A tyrosine on an exposed β-strand is the landmark of this site on the target, a thioesterase domain-containing protein. Its backbone is available for strand pairing, and its ring offers a surface for nonpolar side chains.

Target sequence: MSEKLKDFHVVEEMPVRWGDMDARGHVNNTIYYRYFESSRIALFRLLKIYEEPTTVRIGPILSFQSCYYKAPLTYPDTIYIGAKIVNIEESKIIIKHSIMSKKLNRKAAEGEAHMVWYDYEHQKKAIIPDDLKQEILKLMV

Starting minibinder, 82 residues: GKIEVEDLIEEYKLEEPLSAKLKGEKGGDYFFILRYPGKRAIAIWVERKSENRYRVNIAISHAPIADDIFLAVPESLYKEKN

In silico complex, binder last:
Amino acid sequence: MSEKLKDFHVVEEMPVRWGDMDARGHVNNTIYYRYFESSRIALFRLLKIYEEPTTVRIGPILSFQSCYYKAPLTYPDTIYIGAKIVNIEESKIIIKHSIMSKKLNRKAAEGEAHMVWYDYEHQKKAIIPDDLKQEILKLMV
Amino acid sequence: GKIEVEDLIEEYKLEEPLSAKLKGEKGGDYFFILRYPGKRAIAIWVERKSENRYRVNIAISHAPIADDIFLAVPESLYKEKN
């Protein structure tokens, strides 16, 4: 499992919960995005995005996401969700995700997220702070 | 402003589909189904977050999963403009 995700910047391990499944007996399609989100939050914590001490009015928001469903997930299972930054622009980063299923011993899904820095006070796109950009570039080497 | 599926195909560099159909509009959201050779489908859910802000959600599968995604898609968050 970890061998196939060793190139990711973070990997979250979590159980599939019985309540994640819908009436069709598989994890609901929208829940996969919550799995992606968990790994993305871990990535942001690694970069100390949520640990700034000030009242931050500029921060990342999710503008686009995709999920390619390769295998259904079922309870019980343990999954591993990777996140890695694959591109950085002036105001945006692109993150790739992958979900590995321990029970199925294979990739269950892969996806992409676009995080755009946004100024909540002025309701417009913002530039990634320079210090953060440098940390992201170090991570991507 | 009206959301056109052709603009989404260009913006997100999606493969040209055999057909693209608006399946519904609900609460300012848009739902499109794109069909491809080999029974592949892409469902696009465009979530309206404010007057000029949308979040684009794309689901890709080899089955007619897009109808299930369309029916199961709840409201939630926000997208950068084009």
């Amino acid at each position: 499992m970890s061998e196939k995700l060793k190139d990711f910047h973070v990997v979250e391990e979590m159980p599939v919960r019985w309540g994640d499944m819908d009436a069709r007996g598989h994890v609901n399609n929208t829940i996969y995005y919550r799995y992606f989100e968990s790994s993305r939050i871990a990535l942001f914590r690694l970069l100390k995005i949520y640990e700034e001490p000030t009242t931050v009015r500029i921060g990342p928001i999710l503008s686009f996401q995709s999920c390619y469903y390769k295998a259904p997930l079922t309870y019980p299972d343990t999954i591993y969700i990777g996140a890695k930054i694959v591109n950085i622009e002036e105001s945006k980063i692109i993150i790739k995700h992958s979900i590995m299923s321990k029970k199925l011993n294979r990739k269950a899904a892969e996806g992409e997220a676009h995080m755009v820095w946004y100024d909540y006070e002025h309701q417009k796109k913002a530039i990634i702070p320079d210090d953060l950009k440098q940390e992201i570039l170090k991570l991507m080497v | 402003g009206k959301i056109e599926v052709e603009d989404l195909i260009e913006e997100y560099k999606l493969e040209e589909p055999l057909s693209a159909k608006l399946k519904g509009e609900k609460g300012g959201d848009y739902f499109f189904i794109l069909r491809y050779p080999g029974k592949r489908a892409i469902a696009i859910w465009v979530e309206r977050k404010s007057e000029n802000r949308y979040r684009v959600n794309i689901a890709i599968s080899h089955a007619p999963i897009a109808d299930d995604i369309f029916l199961a898609v709840p409201e939630s968050l926000y997208k950068e403009k084009n």

Every structure and every change in binding described here comes from prediction, not measurement.

The binder's fourth strand pairs with the target's strand from Ser63 to that tyrosine, Tyr69, through backbone hydrogen bonds from Val56, Ile58 and Ile60. Its first helix sets Tyr12 against target Phe64, and its second helix covers target Tyr69. Each round edits the best design so far, initially the starting design. Edited residues always belong to the binder.

## Round 1

Ala72→Ile + Lys79→Met + Glu80→Tyr scores far below the starting design. Ala72, in the second helix, only grazes target Asn28 and Thr30, and the two loop residues have no lasting target contact. The variant cannot be placed reliably on the target. A branched isoleucine may crowd that polar patch, but its effect cannot be separated from the loop edits.

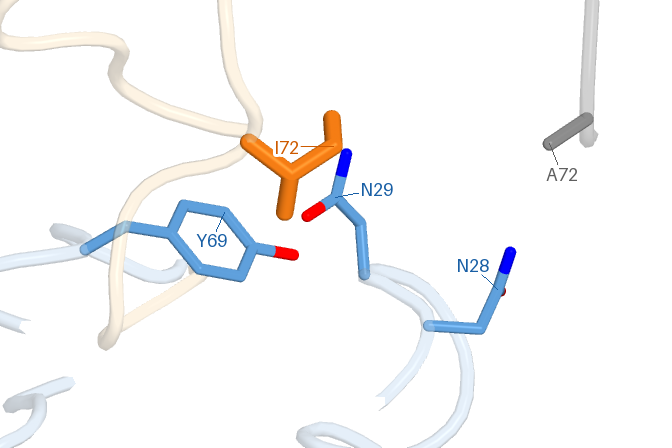
Ala72→Ile overlaid on the earlier pose near target Asn28, Asn29 and Tyr69, with the old side chain gray, the new one orange and target residues blue. Dashes in these pictures mark polar contacts in a single prediction; only those that persist from model to model count as bonds in the text.

## Round 2

Ala59→Glu + Ile60→Val + Tyr78→Trp is a much poorer predicted binder. On the pairing strand, Ala59 rests against target Tyr69 and Ile60 against target Tyr68; Tyr78 is in a loop outside the interface. No dependable complex emerges. Plausibly, glutamate puts a charge against an aromatic face, while valine covers less of the neighbouring ring.

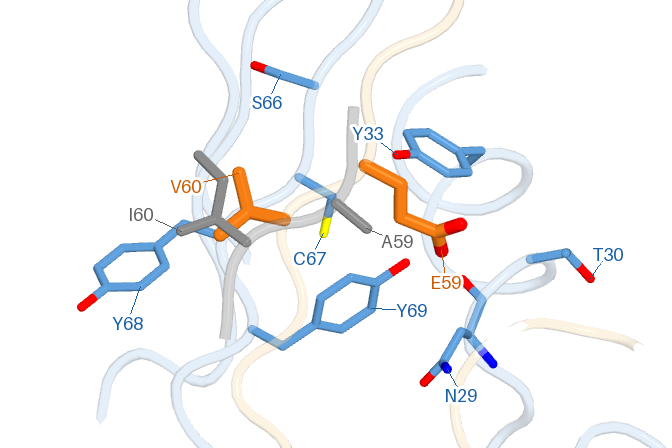
Ala59→Glu + Ile60→Val overlaid on the earlier pose, with target Tyr33, Tyr68 and Tyr69.

## Round 3

With Lys26→Ser + Arg55→Trp + Ile60→Glu, predicted binding is greatly reduced. Lys26, in the first strand, has no steady target partner, but Arg55 lies along target Leu62 and Ser63 and hydrogen-bonds to the Leu62 backbone. The new pose is uncertain. Tryptophan may be too bulky at 55, and glutamate may be a poor substitute for isoleucine's nonpolar contact with target Tyr68.

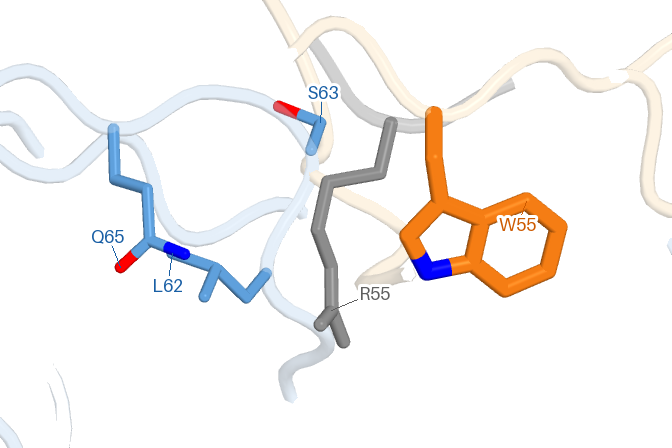
Arg55→Trp overlaid on the earlier pose, beside target Leu62, Ser63 and Gln65.

## Round 4

Tyr12→Leu + Val56→Ala + Ile65→Asp is far less likely to bind, by the model. Tyr12 and Val56 both lean on target Phe64, and Ile65, in the second helix, meets target Tyr69. The variant has no trustworthy pose. Shrinking the first two side chains and charging the third probably removes nonpolar cover from both rings.

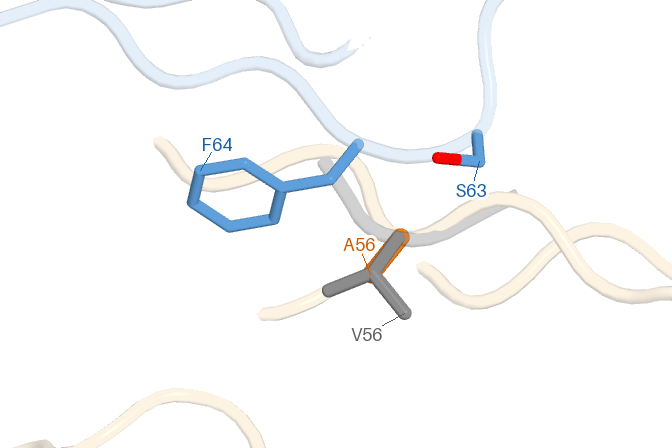
Val56→Ala beside target Ser63 and Phe64.

## Round 5

Predicted binding is sharply reduced by Ile58→Leu + Ile60→Pro + Tyr78→Arg. Ile58 pairs with target Gln65 and Cys67, and Ile60 with Cys67 and Tyr69. Proline has no amide hydrogen to donate and fits poorly within a strand, so disrupted pairing is a likely cause, though there is no reliable new structure to confirm it.

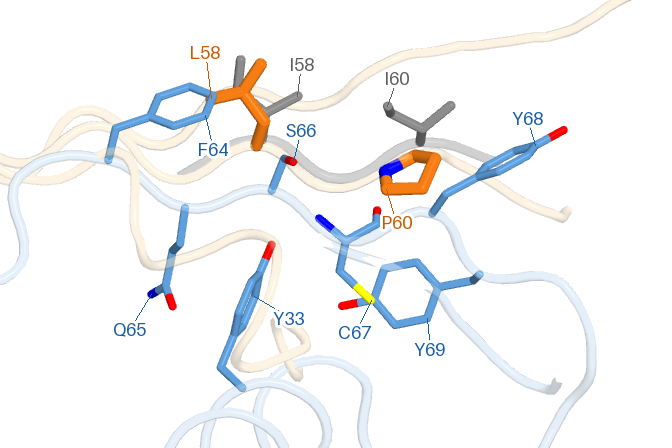
Ile58→Leu + Ile60→Pro overlaid on the earlier pose, along target Phe64 to Tyr69.

## Round 6

Arg55→Asn + Ile60→Tyr + Glu80→Arg scores far below the starting design, and its placement is unresolved. Asparagine may be too short to reach the target Leu62 backbone as arginine does. Tyrosine at 60 may not fit the space isoleucine fills beside target Tyr68. The charge reversal at 80 removes no established contact.

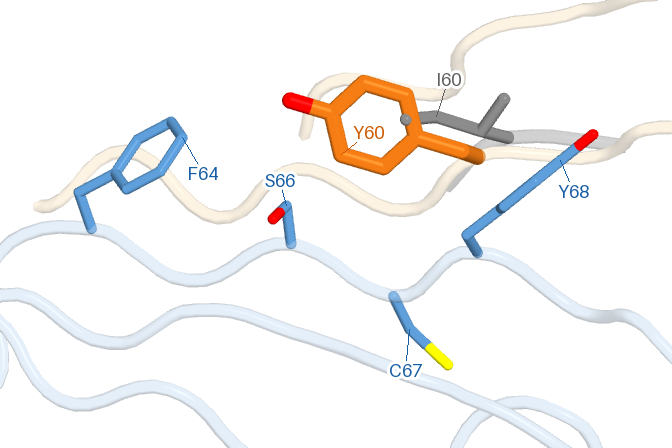
Ile60→Tyr overlaid on the earlier pose, near target Ser66, Cys67 and Tyr68.

## Round 7

Val56→Ala + Ile60→Glu + Ile69→Glu makes a much poorer predicted binder. The original side chains all meet target rings: Val56 touches Phe64, Ile60 touches Tyr68, and Ile69, in the second helix, touches Tyr69 as well as Asn29. No convincing pose remains. Carboxylates are costly to withdraw from water, which may make them poor partners for these surfaces.

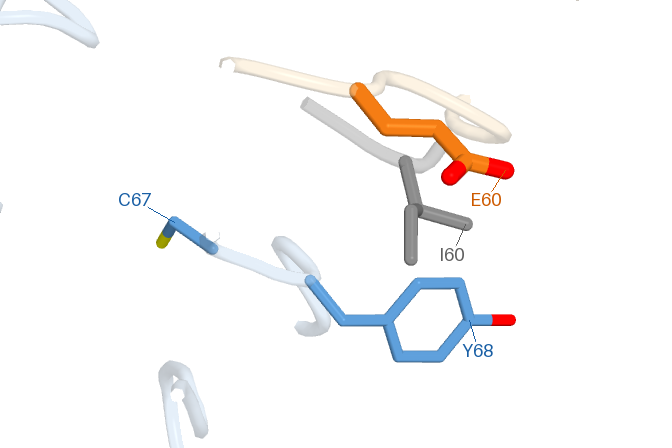
Ile60→Glu beside target Cys67 and Tyr68.

## Round 8

Ser61→Asp + Pro74→Thr + Glu80→Asn scores below the starting design. Ser61, on the pairing strand, only brushes target Tyr68 and Tyr69, and neither loop residue holds the target. The loss is smaller than in earlier rounds, but the pose is again uncertain. These sparse contacts do not explain the result.

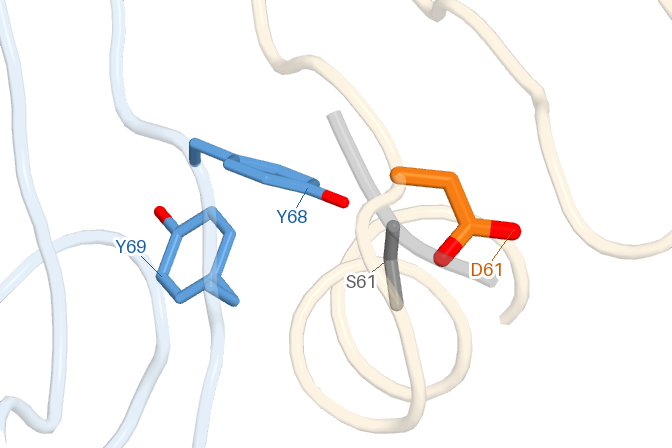
Ser61→Asp overlaid on the earlier pose, next to target Tyr68 and Tyr69.

## Round 9

By the model, Tyr12→His + Ile58→Leu + Lys79→Ser is much less likely to bind. Tyr12 and Ile58 share target Phe64, and Ile58 also touches target Ser66. The variant's contacts cannot be read with confidence. Histidine offers a smaller, more polar ring, and leucine branches at a different carbon from isoleucine, so either could disturb this cluster.

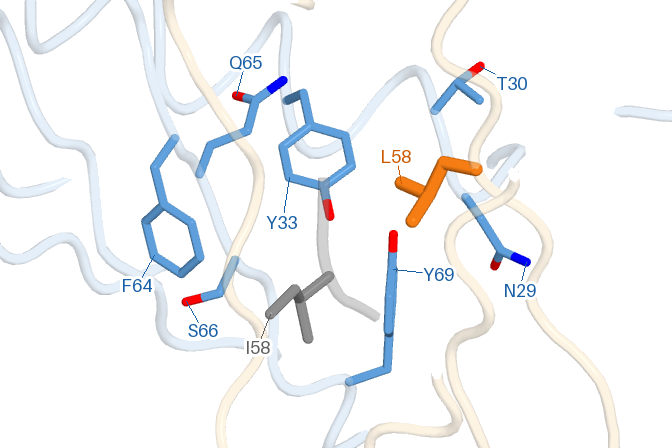
Ile58→Leu overlaid on the earlier pose, among target Tyr33, Phe64 and Ser66.

## Round 10

Tyr12→Phe + Ala59→Trp + Lys79→Val greatly reduces predicted binding. Phenylalanine retains the ring that meets target Phe64, whereas tryptophan puts a large indole where only a methyl group sits against target Tyr69. Crowding at 59 is the natural suspect, but the edit is not isolated and no clear pose supports the idea.

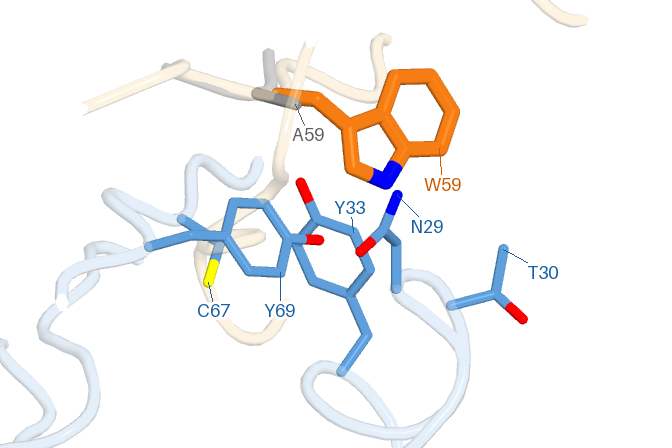
Ala59→Trp overlaid on the earlier pose, among target Asn29, Tyr33 and Tyr69.

## Round 11

Tyr12→Leu + Asn57→Gln + His62→Leu is a poorer predicted binder. On the pairing strand, Asn57 hydrogen-bonds to target Gln65 and His62 lies against target Tyr68. The variant lacks a settled pose. A longer amide may misalign the hydrogen bond, and the leucines give up ring-to-ring contacts with target Phe64 and Tyr68.

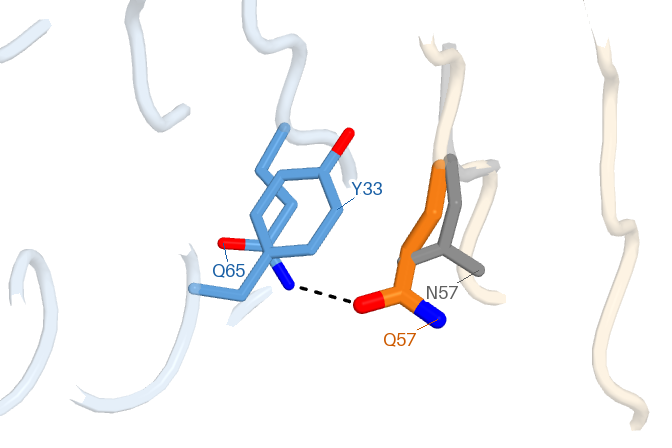
Asn57→Gln with target Tyr33 and Gln65.

## Round 12

Ile58→His + Tyr78→Met + Glu80→Tyr scores far below the starting design, which remains the best design so far. Only Ile58 among these residues engages the target, at the centre of the paired strand. A rigid, polar imidazole may suit the space by target Phe64 and Ser66 poorly, though the new complex is too uncertain to tell.

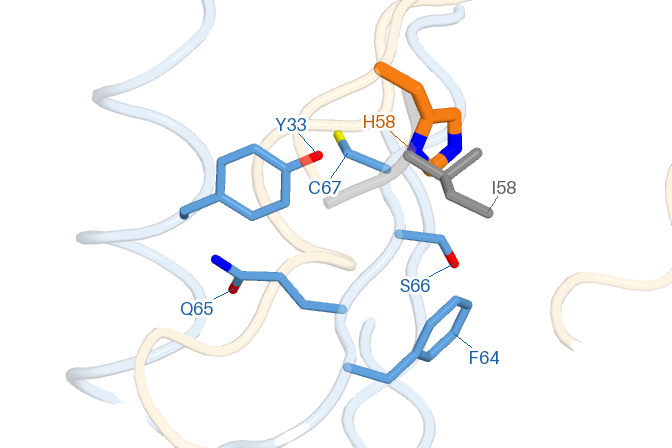
Ile58→His overlaid on the earlier pose, near target Tyr33, Phe64 and Ser66.

## Round 13

With Arg55→Gln + Ile58→Met + Asp68→Glu, predicted binding is improved, and all three edits carry forward. Met58 keeps isoleucine's backbone bonds and its contacts with target Phe64 and Ser66. Gln55 still touches target Leu62 but loses the hydrogen bond and the Ser63 contact. In the second helix, Asp68's salt bridge to target Arg24 gives way to a glancing contact.

Neither lost polar interaction therefore seems essential. Flexible, unbranched methionine may fit better than isoleucine, leucine or histidine, but the contacts do not show which edit brings the gain.

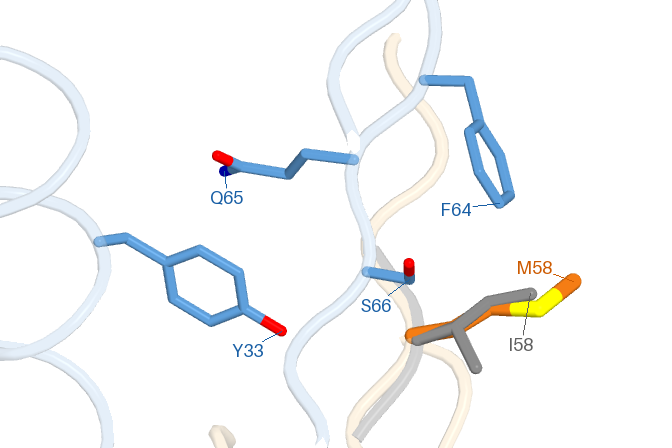
Ile58→Met among target Tyr33, Phe64, Gln65 and Ser66.

## Round 14

Tyr12→Trp + Gln55→Phe + Val56→Ser is a far poorer predicted binder than the best design so far, and is dropped. The edits alter two partners of target Phe64 and one of target Leu62, leaving no credible pose. The larger rings may crowd the interface, while serine offers less nonpolar surface and less strand preference than valine.

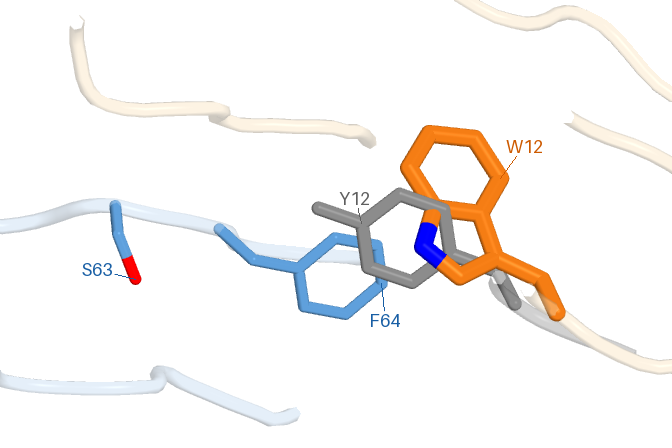
Tyr12→Trp overlaid on the earlier pose, beside target Ser63 and Phe64.

## Round 15

Asn52→Tyr + Ile65→Leu + Ile69→Leu scores above the round 13 design and becomes the best design so far. Ile65, which by now rests on target Lys70, becomes a leucine that just skims target Tyr69. Binder positions 52, in a loop, and 69 have no steady contact before or after. Elsewhere, binder His62 gains packing against target Tyr68. Leucine favors helices more than isoleucine does, so the benefit may come indirectly from a steadier second helix.

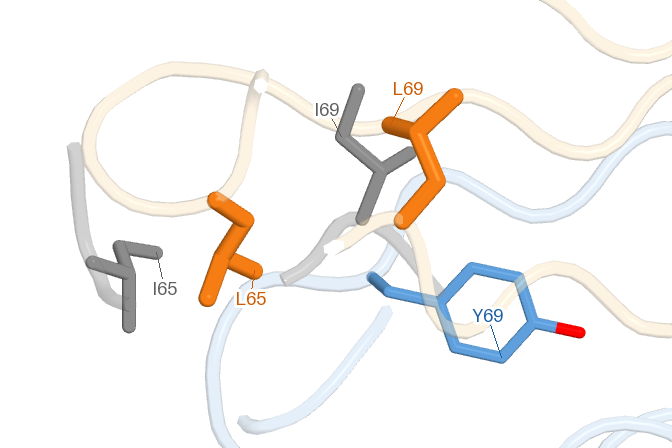
Ile65→Leu + Ile69→Leu near target Tyr69, with the old binder overlaid on the new pose.

## Round 16

Leu18→Glu + Ser61→Gly is more likely to bind, by the model, and both edits are kept. Position 18, in the first strand, stays out of the interface. Ser61 lightly touches target Tyr68, and Gly61 lightly touches both Tyr68 and Tyr69. The firmer gains are in the second helix, where Leu69 now meets target Tyr69 and Leu71 meets target Arg24. Removing the serine side chain may let that helix settle closer, although Glu18 could also contribute.

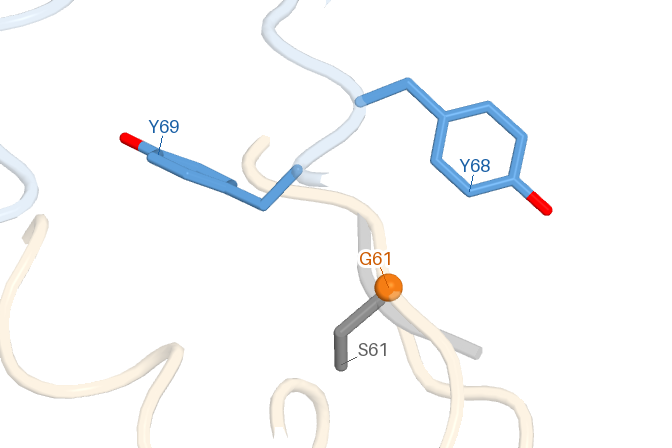
Ser61→Gly beside target Tyr68 and Tyr69.

## Round 17

Lys23→Ile + Ser50→Ala + Ala66→Leu scores far below the best design so far and is not kept. These positions, in the first strand, third strand and second helix, make no stable target contact in either version. Yet binder Arg53 loses target Tyr118, and binder His62 loses both its hydrogen bond and its packing with target Tyr68. The edits may shift the binder's own fold enough to disturb both ends of the pairing strand.

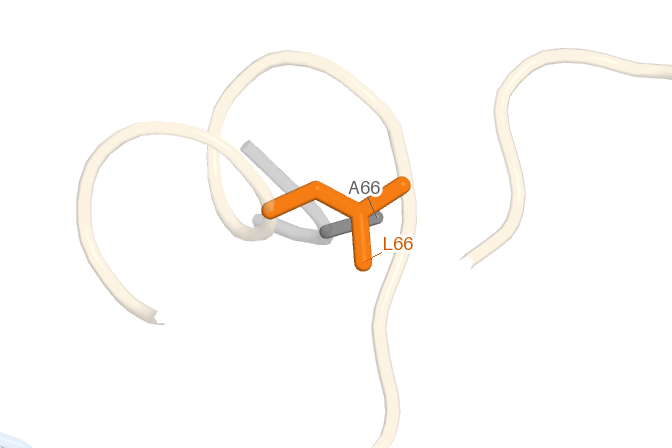
Ala66→Leu, with no target residue near enough to be drawn.

## The best design

The round 16 design is the best overall and a far better predicted binder than the start. It carries Leu18→Glu + Asn52→Tyr + Arg55→Gln + Ile58→Met + Ser61→Gly + Ile65→Leu + Asp68→Glu + Ile69→Leu.

Final sequence: GKIEVEDLIEEYKLEEPESAKLKGEKGGDYFFILRYPGKRAIAIWVERKSEYRYQVNMAIGHAPLADELFLAVPESLYKEKN

Its interface is predicted with confidence, and includes some contacts not seen when the edits first appear. Binder Tyr52 reaches target Gln123, Leu65 lies against target Tyr69, Lys70 and Pro72, and the Glu68 backbone hydrogen-bonds to target Asn29.

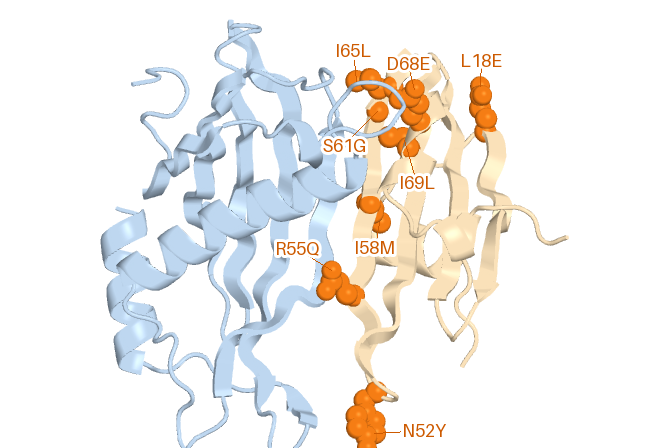
The final complex, with the target pale blue, the binder pale orange and side chains that differ from the start as orange spheres.

## What this target wants

The predictions favor a binder strand that pairs with target Ser63 to Tyr69 through positions 56, 58 and 60, with nonpolar side chains there: Val56 and Met58 join Tyr12 around target Phe64, and Ile60 joins His62 at target Tyr68. Small residues at 59 and 61, Asn57 facing target Gln65, and Arg53 against target Tyr118 complete the strand's main features. In the second helix, the predictions favor leucines at 65 and 69 over target Tyr69, with Leu71 against Arg24 and Asn29, and need no salt bridge to Arg24.

They disfavor variants with proline in the pairing strand, acidic residues at 59, 60, 61, 65 or 69, large rings at 55, 59 or 60, smaller residues at 56, leucine or histidine at 58, or a replacement for Tyr12. Edits outside the interface can also be costly. Because every round combines edits, each of these single-position preferences remains an inference.